# Reading a nanobody interface on a CoA-binding domain

The target, a bacterial CoA-binding domain-containing protein: MDLKEIMNYKTYVVLGSTDNEEKYAYKIKKTLLENDCLAVGVPKDYQSIDEVPFEIDVLDFCINPKFGLELLKNSTKNIKAAVFQPGAENQDIENILKEKNIPFIKGCLLVGCSLYGKK

The starting nanobody: QVQLQESGGGLVQAGGSLRLSCAASERTSSIFAVGWFRQAPGREREFLAQIYRPAGVTYYAESVKDRTTISRDNAKNTVYLEMNNLNADDTGIYFCAALVGAGGPRPGEFDYWGQGTQVTVSS

Predicted structure:
């Protein structure tokens, strides 16, 4: 699975500071919305992954790995794929994703939108 | 400010269907999602469905998802709710509501509300 395949999905949850214009998570959420993807932030738009009403295609880790681990551990939501932004990866998170059979990659969603975005 | 106007209510025979419209005063680009709720006398408002502007993603309450469809016409700035196989428990005031940001399905999370349209199901 690669970044091109990820960008075929429609619904995204961005873990991170999606309300802070200076943060990568904000730019990712904004760029996804500009490319006709449904994107929401956790914990900023919803407090947890399970509070997101819609089916989640992609979970994007753009948050301190300690907090990302906590959010994922507390979730029972079905997730089709995950992406790690630089610095967000964590072995415990990856182990949970493998146990749940959720494929994941390390990759930049801004690059994904630039190369494969729907305009 | 967003102004929402529901239409399409009225008297419907049990087993019948309805189609409600929610016309918005602003272009859909400023509205993130539109939802439909209903309220029977003496009861709390009940979430039915919502549709998101990005990608047209829909979300339905489990209690009605097998007979309910939410859709939109962006050219008319209008969102529709269709519901089939109506029964007396479907009687109530139906409201559309809009989100300008992420939220829902709880009523208190919606930013703008229409005035509602009465639906009465008779046997």
């Amino acid at each position: 699975m690669d970044l091109k395949e990820i960008m075929n999905y429609k619904t995204y949850v961005v873990l991170g500071s999606t309300d802070n214009e200076e943060k990568y998570a904000y730019k990712i959420k904004k760029t996804l919305l500009e490319n006709d993807c449904l994107a929401v932030g956790v914990p900023k738009d919803y407090q947890s992954i399970d509070e997101v009403p819609f089916e989640i295609d992609v979970l994007d880790f753009c948050i301190n790995p300690k907090f990302g681990l906590e959010l994922l551990k507390n979730s029972t939501k079905n997730i089709k794929a995950a992406v790690f932004q630089p610095g967000a990866e964590n072995q415990d998170i990856e182990n949970i994703l493998k146990e749940k059979n959720i494929p994941f990659i390390k990759g930049c969603l801004l690059v994904g939108c630039s190369l494969y975005g729907k305009k | 400010q967003v102004q929402l106007q529901e239409s399409g209510g009225g008297l419907v025979q049990a087993g019948g269907s309805l189609r409600l419209s929610c016309a918005a005063s602003e272009r859909t680009s400023s509205i993130f999602a539109v939802g439909w709720f209903r309220q029977a006398p003496g009861r709390e408002r009940e979430f039915l469905a919502q549709i998101y502007r990005p990608a047209g993603v829909t979300y339905y309450a489990e209690s009605v998802k097998d007979r309910t469809t939410i859709s939109r016409d962006n050219a008319k700035n209008t969102v529709y709710l269709e519901m089939n196989n109506l029964n007396a428990d479907d009687t109530g005031i139906y409201f559309c509501a809009a989100l300008v940001g992420a939220g829902g399905p709880r009523p208190g999370e919606f930013d703008y509300w229409g005035q509602g349209t009465q639906v009465t199901v008779s046997s």

The site includes the target's strand residues T11, L38 and V40, helix residues L33 and E51, and loop residues K10, D36, C37, D45, Y46, P53 and F54. The binder's CDR1 and CDR2 gather around target L38, while CDR3 meets target D45 and Y46. Numbering runs sequentially along each chain, without an antibody scheme.

Every structure and binding outcome here is computed, not measured. Each round mutates the binder and compares the result with the parent sequence, the best design up to that point.

## The loops around target L38

Round 1. What does P54V/A102P do, given that binder P54 rests on target L33 and L38, and binder A102 on target D45 and Y46?

Prediction: Modelled affinity rises, and this becomes the parent sequence. Both positions keep their partners, while V54 adds target D36 and C37, and P102 adds target V40. Valine may fit the surface more closely and proline may stiffen CDR3, but their contributions cannot be separated.

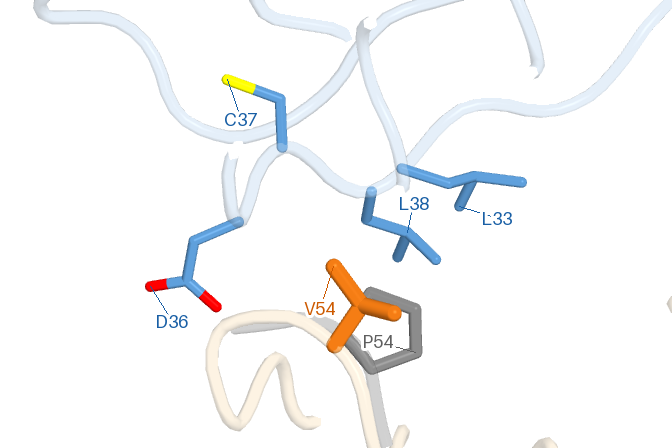
P54V beside target L33, D36, C37 and L38, with the old side chain gray, the new one orange and target residues blue. These views use one predicted model apiece and draw its polar contacts as dashes; a bond that most other predictions lack is treated as absent in the text.

Round 2. Binder Y52 lies against target L38 and F54. How does Y52M fare?

Prediction: The mutation is predicted to be severely damaging, leaving no reliable bound structure, and is dropped. Methionine is hydrophobic, but its flexible chain probably cannot replace a flat ring against these residues.

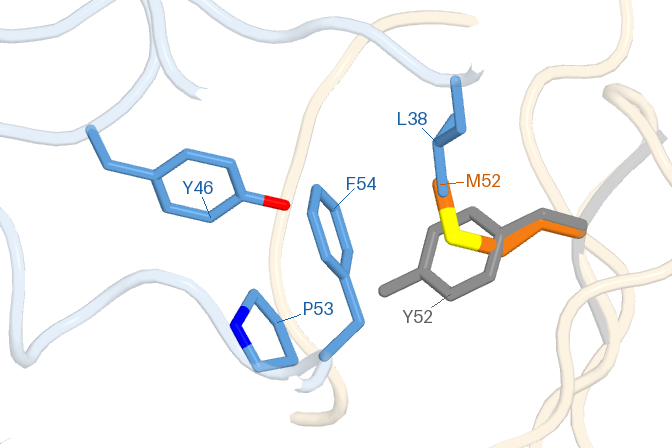
Y52M overlaid on the parent's pose, near target L38, Y46, P53 and F54.

Round 3. Binder V54 touches target L33, D36, C37 and L38, and binder V57 touches target T11 and L38. What follows from V54Y/V57S?

Prediction: This variant is far less likely to bind, by the model, which cannot place it with confidence. Tyrosine may crowd position 54, or serine may remove useful nonpolar contact at 57. The parent sequence stays.

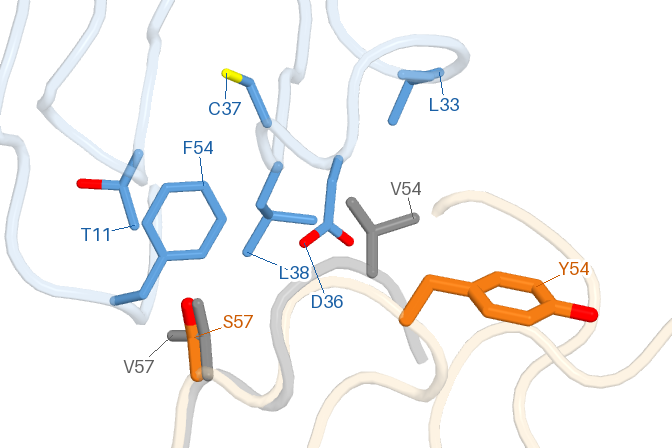
V54Y/V57S overlaid on the parent's pose, near target T11, L33, D36, C37 and L38.

Round 4. What about V54S alone, at the same contact with target L33 and D36 through L38?

Prediction: Predicted affinity falls, so valine remains. S54 hydrogen-bonds to the backbone of target C37 and still touches L38, but loses L33 and D36. The new bond apparently does not repay the lost packing.

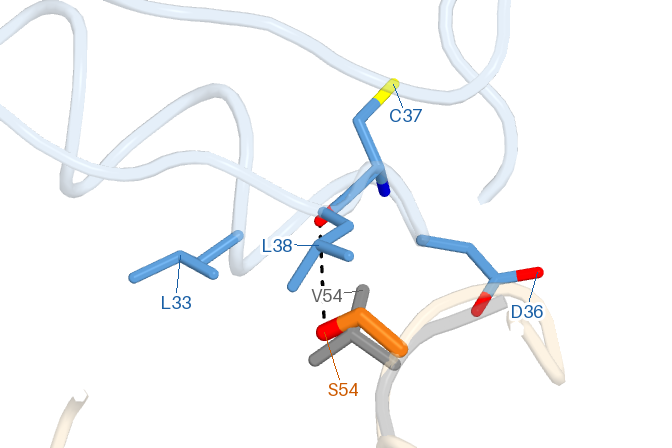
V54S with target L33, D36, C37 and L38.

Round 5. Binder F32 and Y52 both contact target L38, and Y52 also meets target F54. What happens when F32Y/Y52F moves a hydroxyl from one ring to the other?

Prediction: The pair is predicted to be harmful and is set aside. F52 keeps both partners, but Y32 only grazes target L38 and V40. Binder Y59 gains target F54, while binder P102 loses V40. Looser packing at 32 is a plausible cause, though the missing hydroxyl at 52 could also matter.

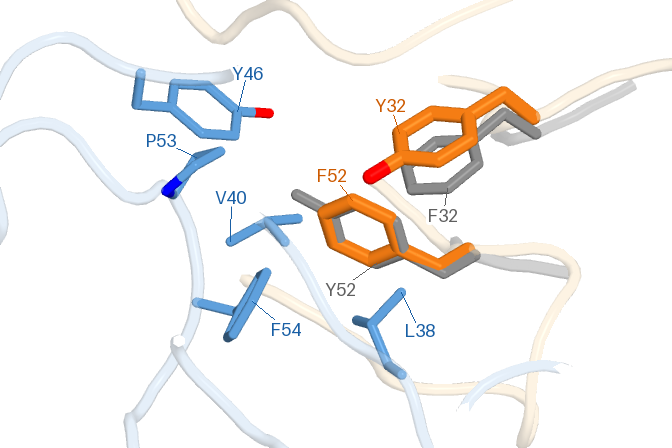
F32Y/Y52F among target L38, V40, Y46, P53 and F54.

Round 6. Binder A55 sits against target D36 and hydrogen-bonds to it through its own backbone. What is the effect of A55N?

Prediction: Expected affinity falls sharply, with no dependable pose, and A55 stays. Asparagine may bring a polar amide close to nonpolar surface without finding it a partner.

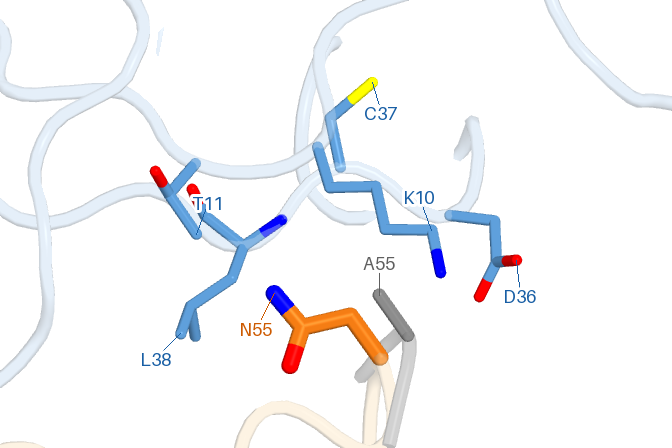
A55N overlaid on the parent's pose, near target K10, D36, C37 and L38.

Round 7. How does Y52S change things, where the binder's tyrosine covers target L38 and F54?

Prediction: The model finds binding much less likely and settles on no clear complex. Serine offers a hydroxyl without a ring, so this result, like that of methionine, suggests a need for a broad aromatic face. Y52 is retained.

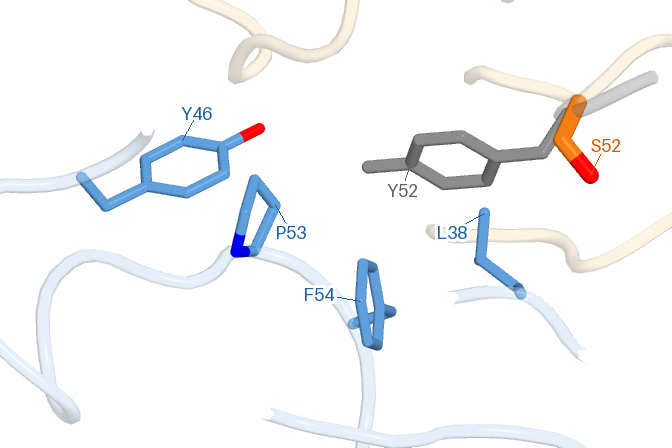
Y52S overlaid on the parent's pose, near target L38, Y46, P53 and F54.

## The Y46 contact and the flanks of L38

Round 8. Binder G103 makes a backbone hydrogen bond to target Y46. What does G103V do?

Prediction: Valine is predicted to be very harmful, yielding no trustworthy pose, and is rejected. Glycine permits backbone angles and close approaches that other residues resist, and this bond may depend on either.

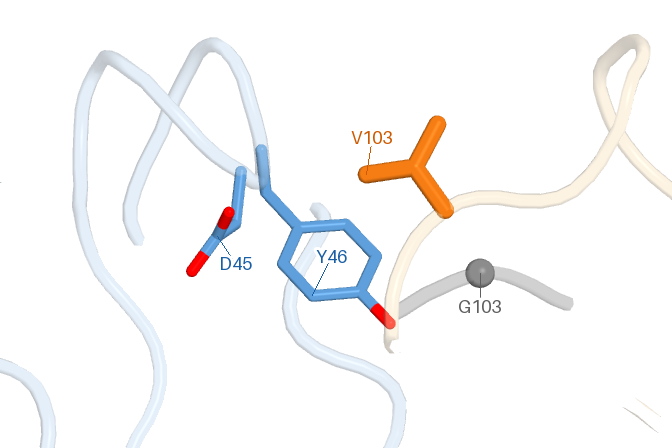
G103V near target D45 and Y46.

Round 9. Binder Y59 leans on target P53, while G103 bonds to target Y46. What comes of Y59E/G103S?

Prediction: Computed affinity falls steeply and the binder's placement becomes uncertain, so the parent sequence is unchanged. Glutamate trades a ring that suits proline for a charge, and serine adds a side chain where there was none. Either could be responsible.

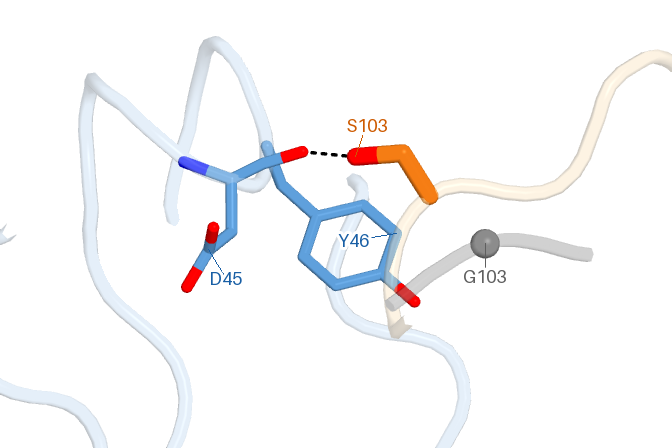
G103S near target D45 and Y46.

Round 10. Binder V57 is in contact with target T11 and L38. What is the result of V57F?

Prediction: No convincing complex emerges, and the mutation is predicted to be highly damaging. Both side chains are nonpolar, so the ring's size or shape is the likely problem. V57 stays.

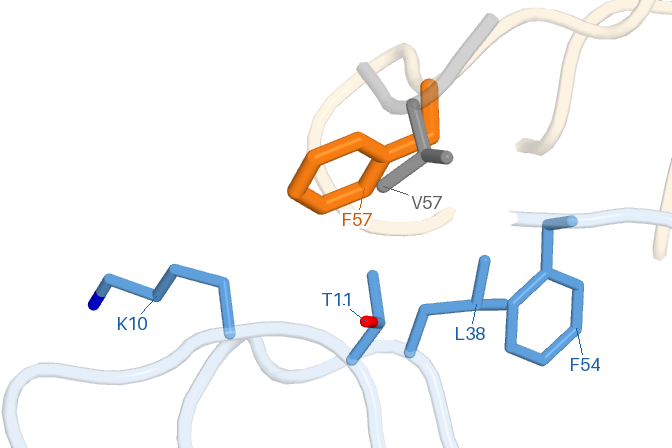
V57F near target K10, T11, L38 and F54.

Round 11. Binder F32 touches target L38, as does binder V54, which also meets target L33, D36 and C37. How does F32V/V54I compare?

Prediction: The variant is much less likely to bind, by the model, has no reliable pose and is discarded. Valine at 32 may fall short of L38, or isoleucine may overfill position 54. Staying hydrophobic is evidently not enough.

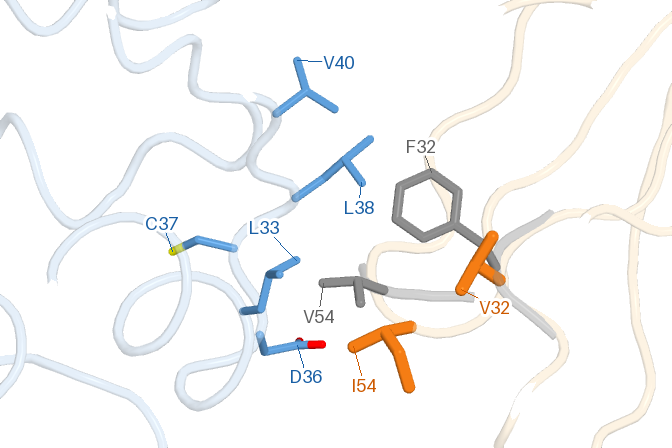
F32V/V54I overlaid on the parent's pose, near target L33, D36, C37, L38 and V40.

## The two ends of the site

Round 12. Binder G104 only brushes target Y46 and P53. What does G104L do?

Prediction: Predicted affinity rises greatly, and L104 joins the parent sequence. The leucine settles against target Y46 and E51, and binder Y52 gains a hydrogen bond to the backbone of target P53. Leucine probably fills unused space beside the aromatic ring, which may also steady neighbouring contacts.

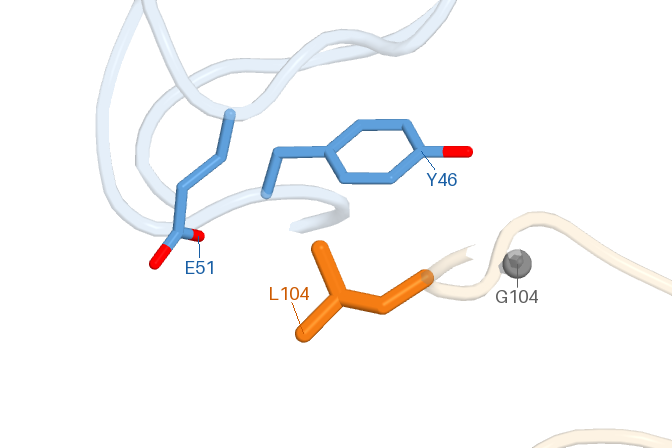
G104L with target Y46 and E51.

Round 13. Binder R53 has no lasting target contact, and in the current parent sequence A55 just grazes target K10. What follows from R53P/A55Y?

Prediction: The pair is predicted to be advantageous, and both mutations are carried forward. Y55 spreads across target L33, D36, C37 and L38, while binder V54 gives up C37 and L38. Binder P53 still makes no steady contact. The ring may cover this largely nonpolar patch as asparagine could not, and proline may help shape the loop, but neither is tested alone.

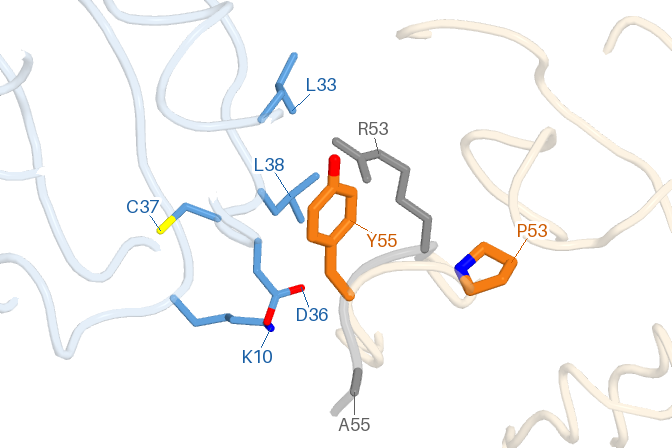
R53P/A55Y near target K10, L33, D36, C37 and L38.

## CDR3 and the stretch from D45 to F54

Round 14. With L104 now beside it, binder G103 still bonds to target Y46 through its backbone. How does G103E fare?

Prediction: Glutamate is predicted to be strongly damaging, and the model cannot confidently locate the binder. Nearby target D45 could repel the charge, but neutral valine also fares badly, pointing to the loss of glycine itself. G103 remains.

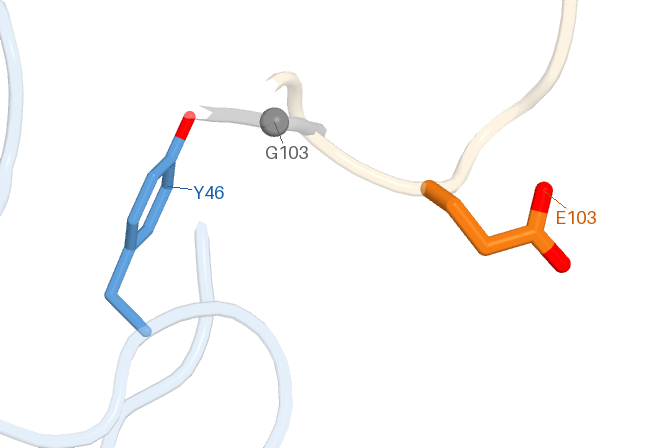
G103E overlaid on the parent's pose, beside target Y46.

Round 15. What if G103F puts an aromatic residue at that same backbone bond to target Y46?

Prediction: Modelled affinity falls a long way, and glycine is kept. F103 lands on target Y26 and K29 instead. Binder P102 leaves target D45 and Y46 for target L33 and a backbone hydrogen bond to K29. Binder L104 loses target E51, and binder Q50 picks up target P53. The loop seems unable to hold a side chain here in its original seat, and the new contacts do not compensate.

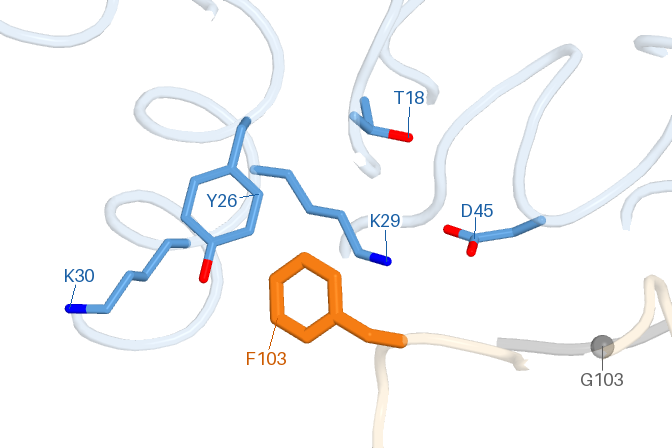
G103F with the old binder overlaid on the new pose, near target Y26, K29 and D45.

Round 16. Binder Y52 contacts target L38 and F54 and bonds to the backbone of target P53, while binder L104 meets target Y46 and E51. What does Y52F/L104G do?

Prediction: Binding is far less likely, by the model, and the parent sequence stands. F52 keeps its packing but lacks the hydrogen bond, and G104 has no steady partner. The binder shifts, with P102 and G103 losing target Y46, and binder P105 losing target P53. Undoing the leucine gain probably explains much of this, though the hydroxyl may contribute.

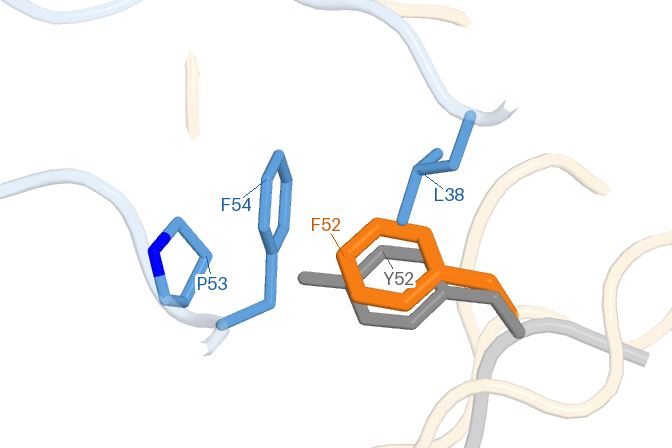
Y52F with target L38, P53 and F54.

Round 17. Binder Y59 rests on target P53 and F54, and binder L104 on target Y46 and E51. What is the effect of Y59F/L104F?

Prediction: These mutations are predicted to be very harmful and are not adopted. Both phenylalanines keep the same partners, so the contacts do not explain the loss, and neither mutation can be singled out.

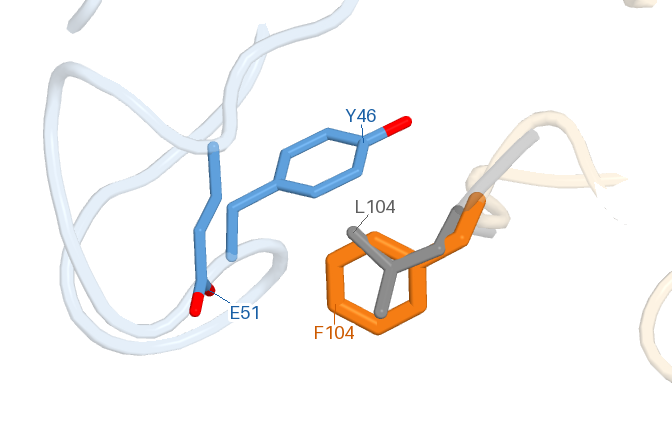
L104F with target Y46 and E51.

## What this target wants from a binder

The best design comes from round 13 and carries R53P/P54V/A55Y/A102P/G104L. Its interface is modelled with confidence, and it is predicted to bind far better than the starting nanobody.

Its sequence: QVQLQESGGGLVQAGGSLRLSCAASERTSSIFAVGWFRQAPGREREFLAQIYPVYGVTYYAESVKDRTTISRDNAKNTVYLEMNNLNADDTGIYFCAALVGPGLPRPGEFDYWGQGTQVTVSS

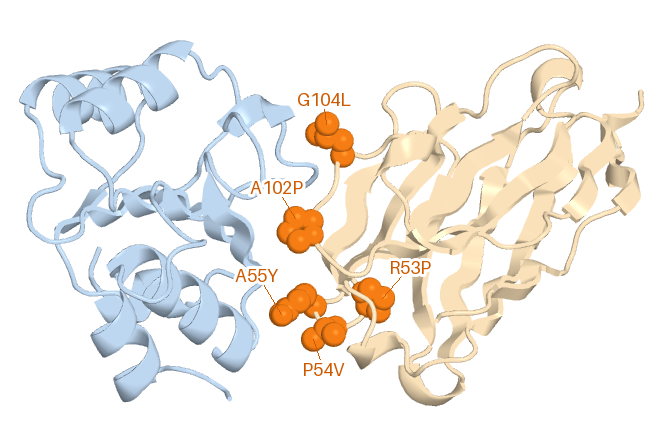
The final complex, with the target pale blue, the binder pale orange and side chains that differ from the start as orange spheres.

The predictions favor nonpolar packing around target L38, supplied by binder F32, Y52, Y55 and V57. Position 52 appears to need a ring, with tyrosine also offering a bond to the target's backbone, and 57 suits a compact side chain. Tyrosine at 55, introduced with proline at 53, covers target L33 and D36 through L38. Valine beats serine at 54 in the model, though that comparison precedes the arrival of Y55.

At the other end, the predictions favor glycine at binder 103 for the backbone bond to target Y46, and leucine at 104 against Y46 and E51, the clearest gain from a single mutation. Binder P102 covers target D45 and Y46, while binder Y59 and P105 rest on target P53.

The computed results argue against any side chain at 103, methionine or serine at 52, asparagine at 55 and phenylalanine at 57. Changes at 32 and 59, and phenylalanine at 104, also warrant caution, although they are tested only in pairs.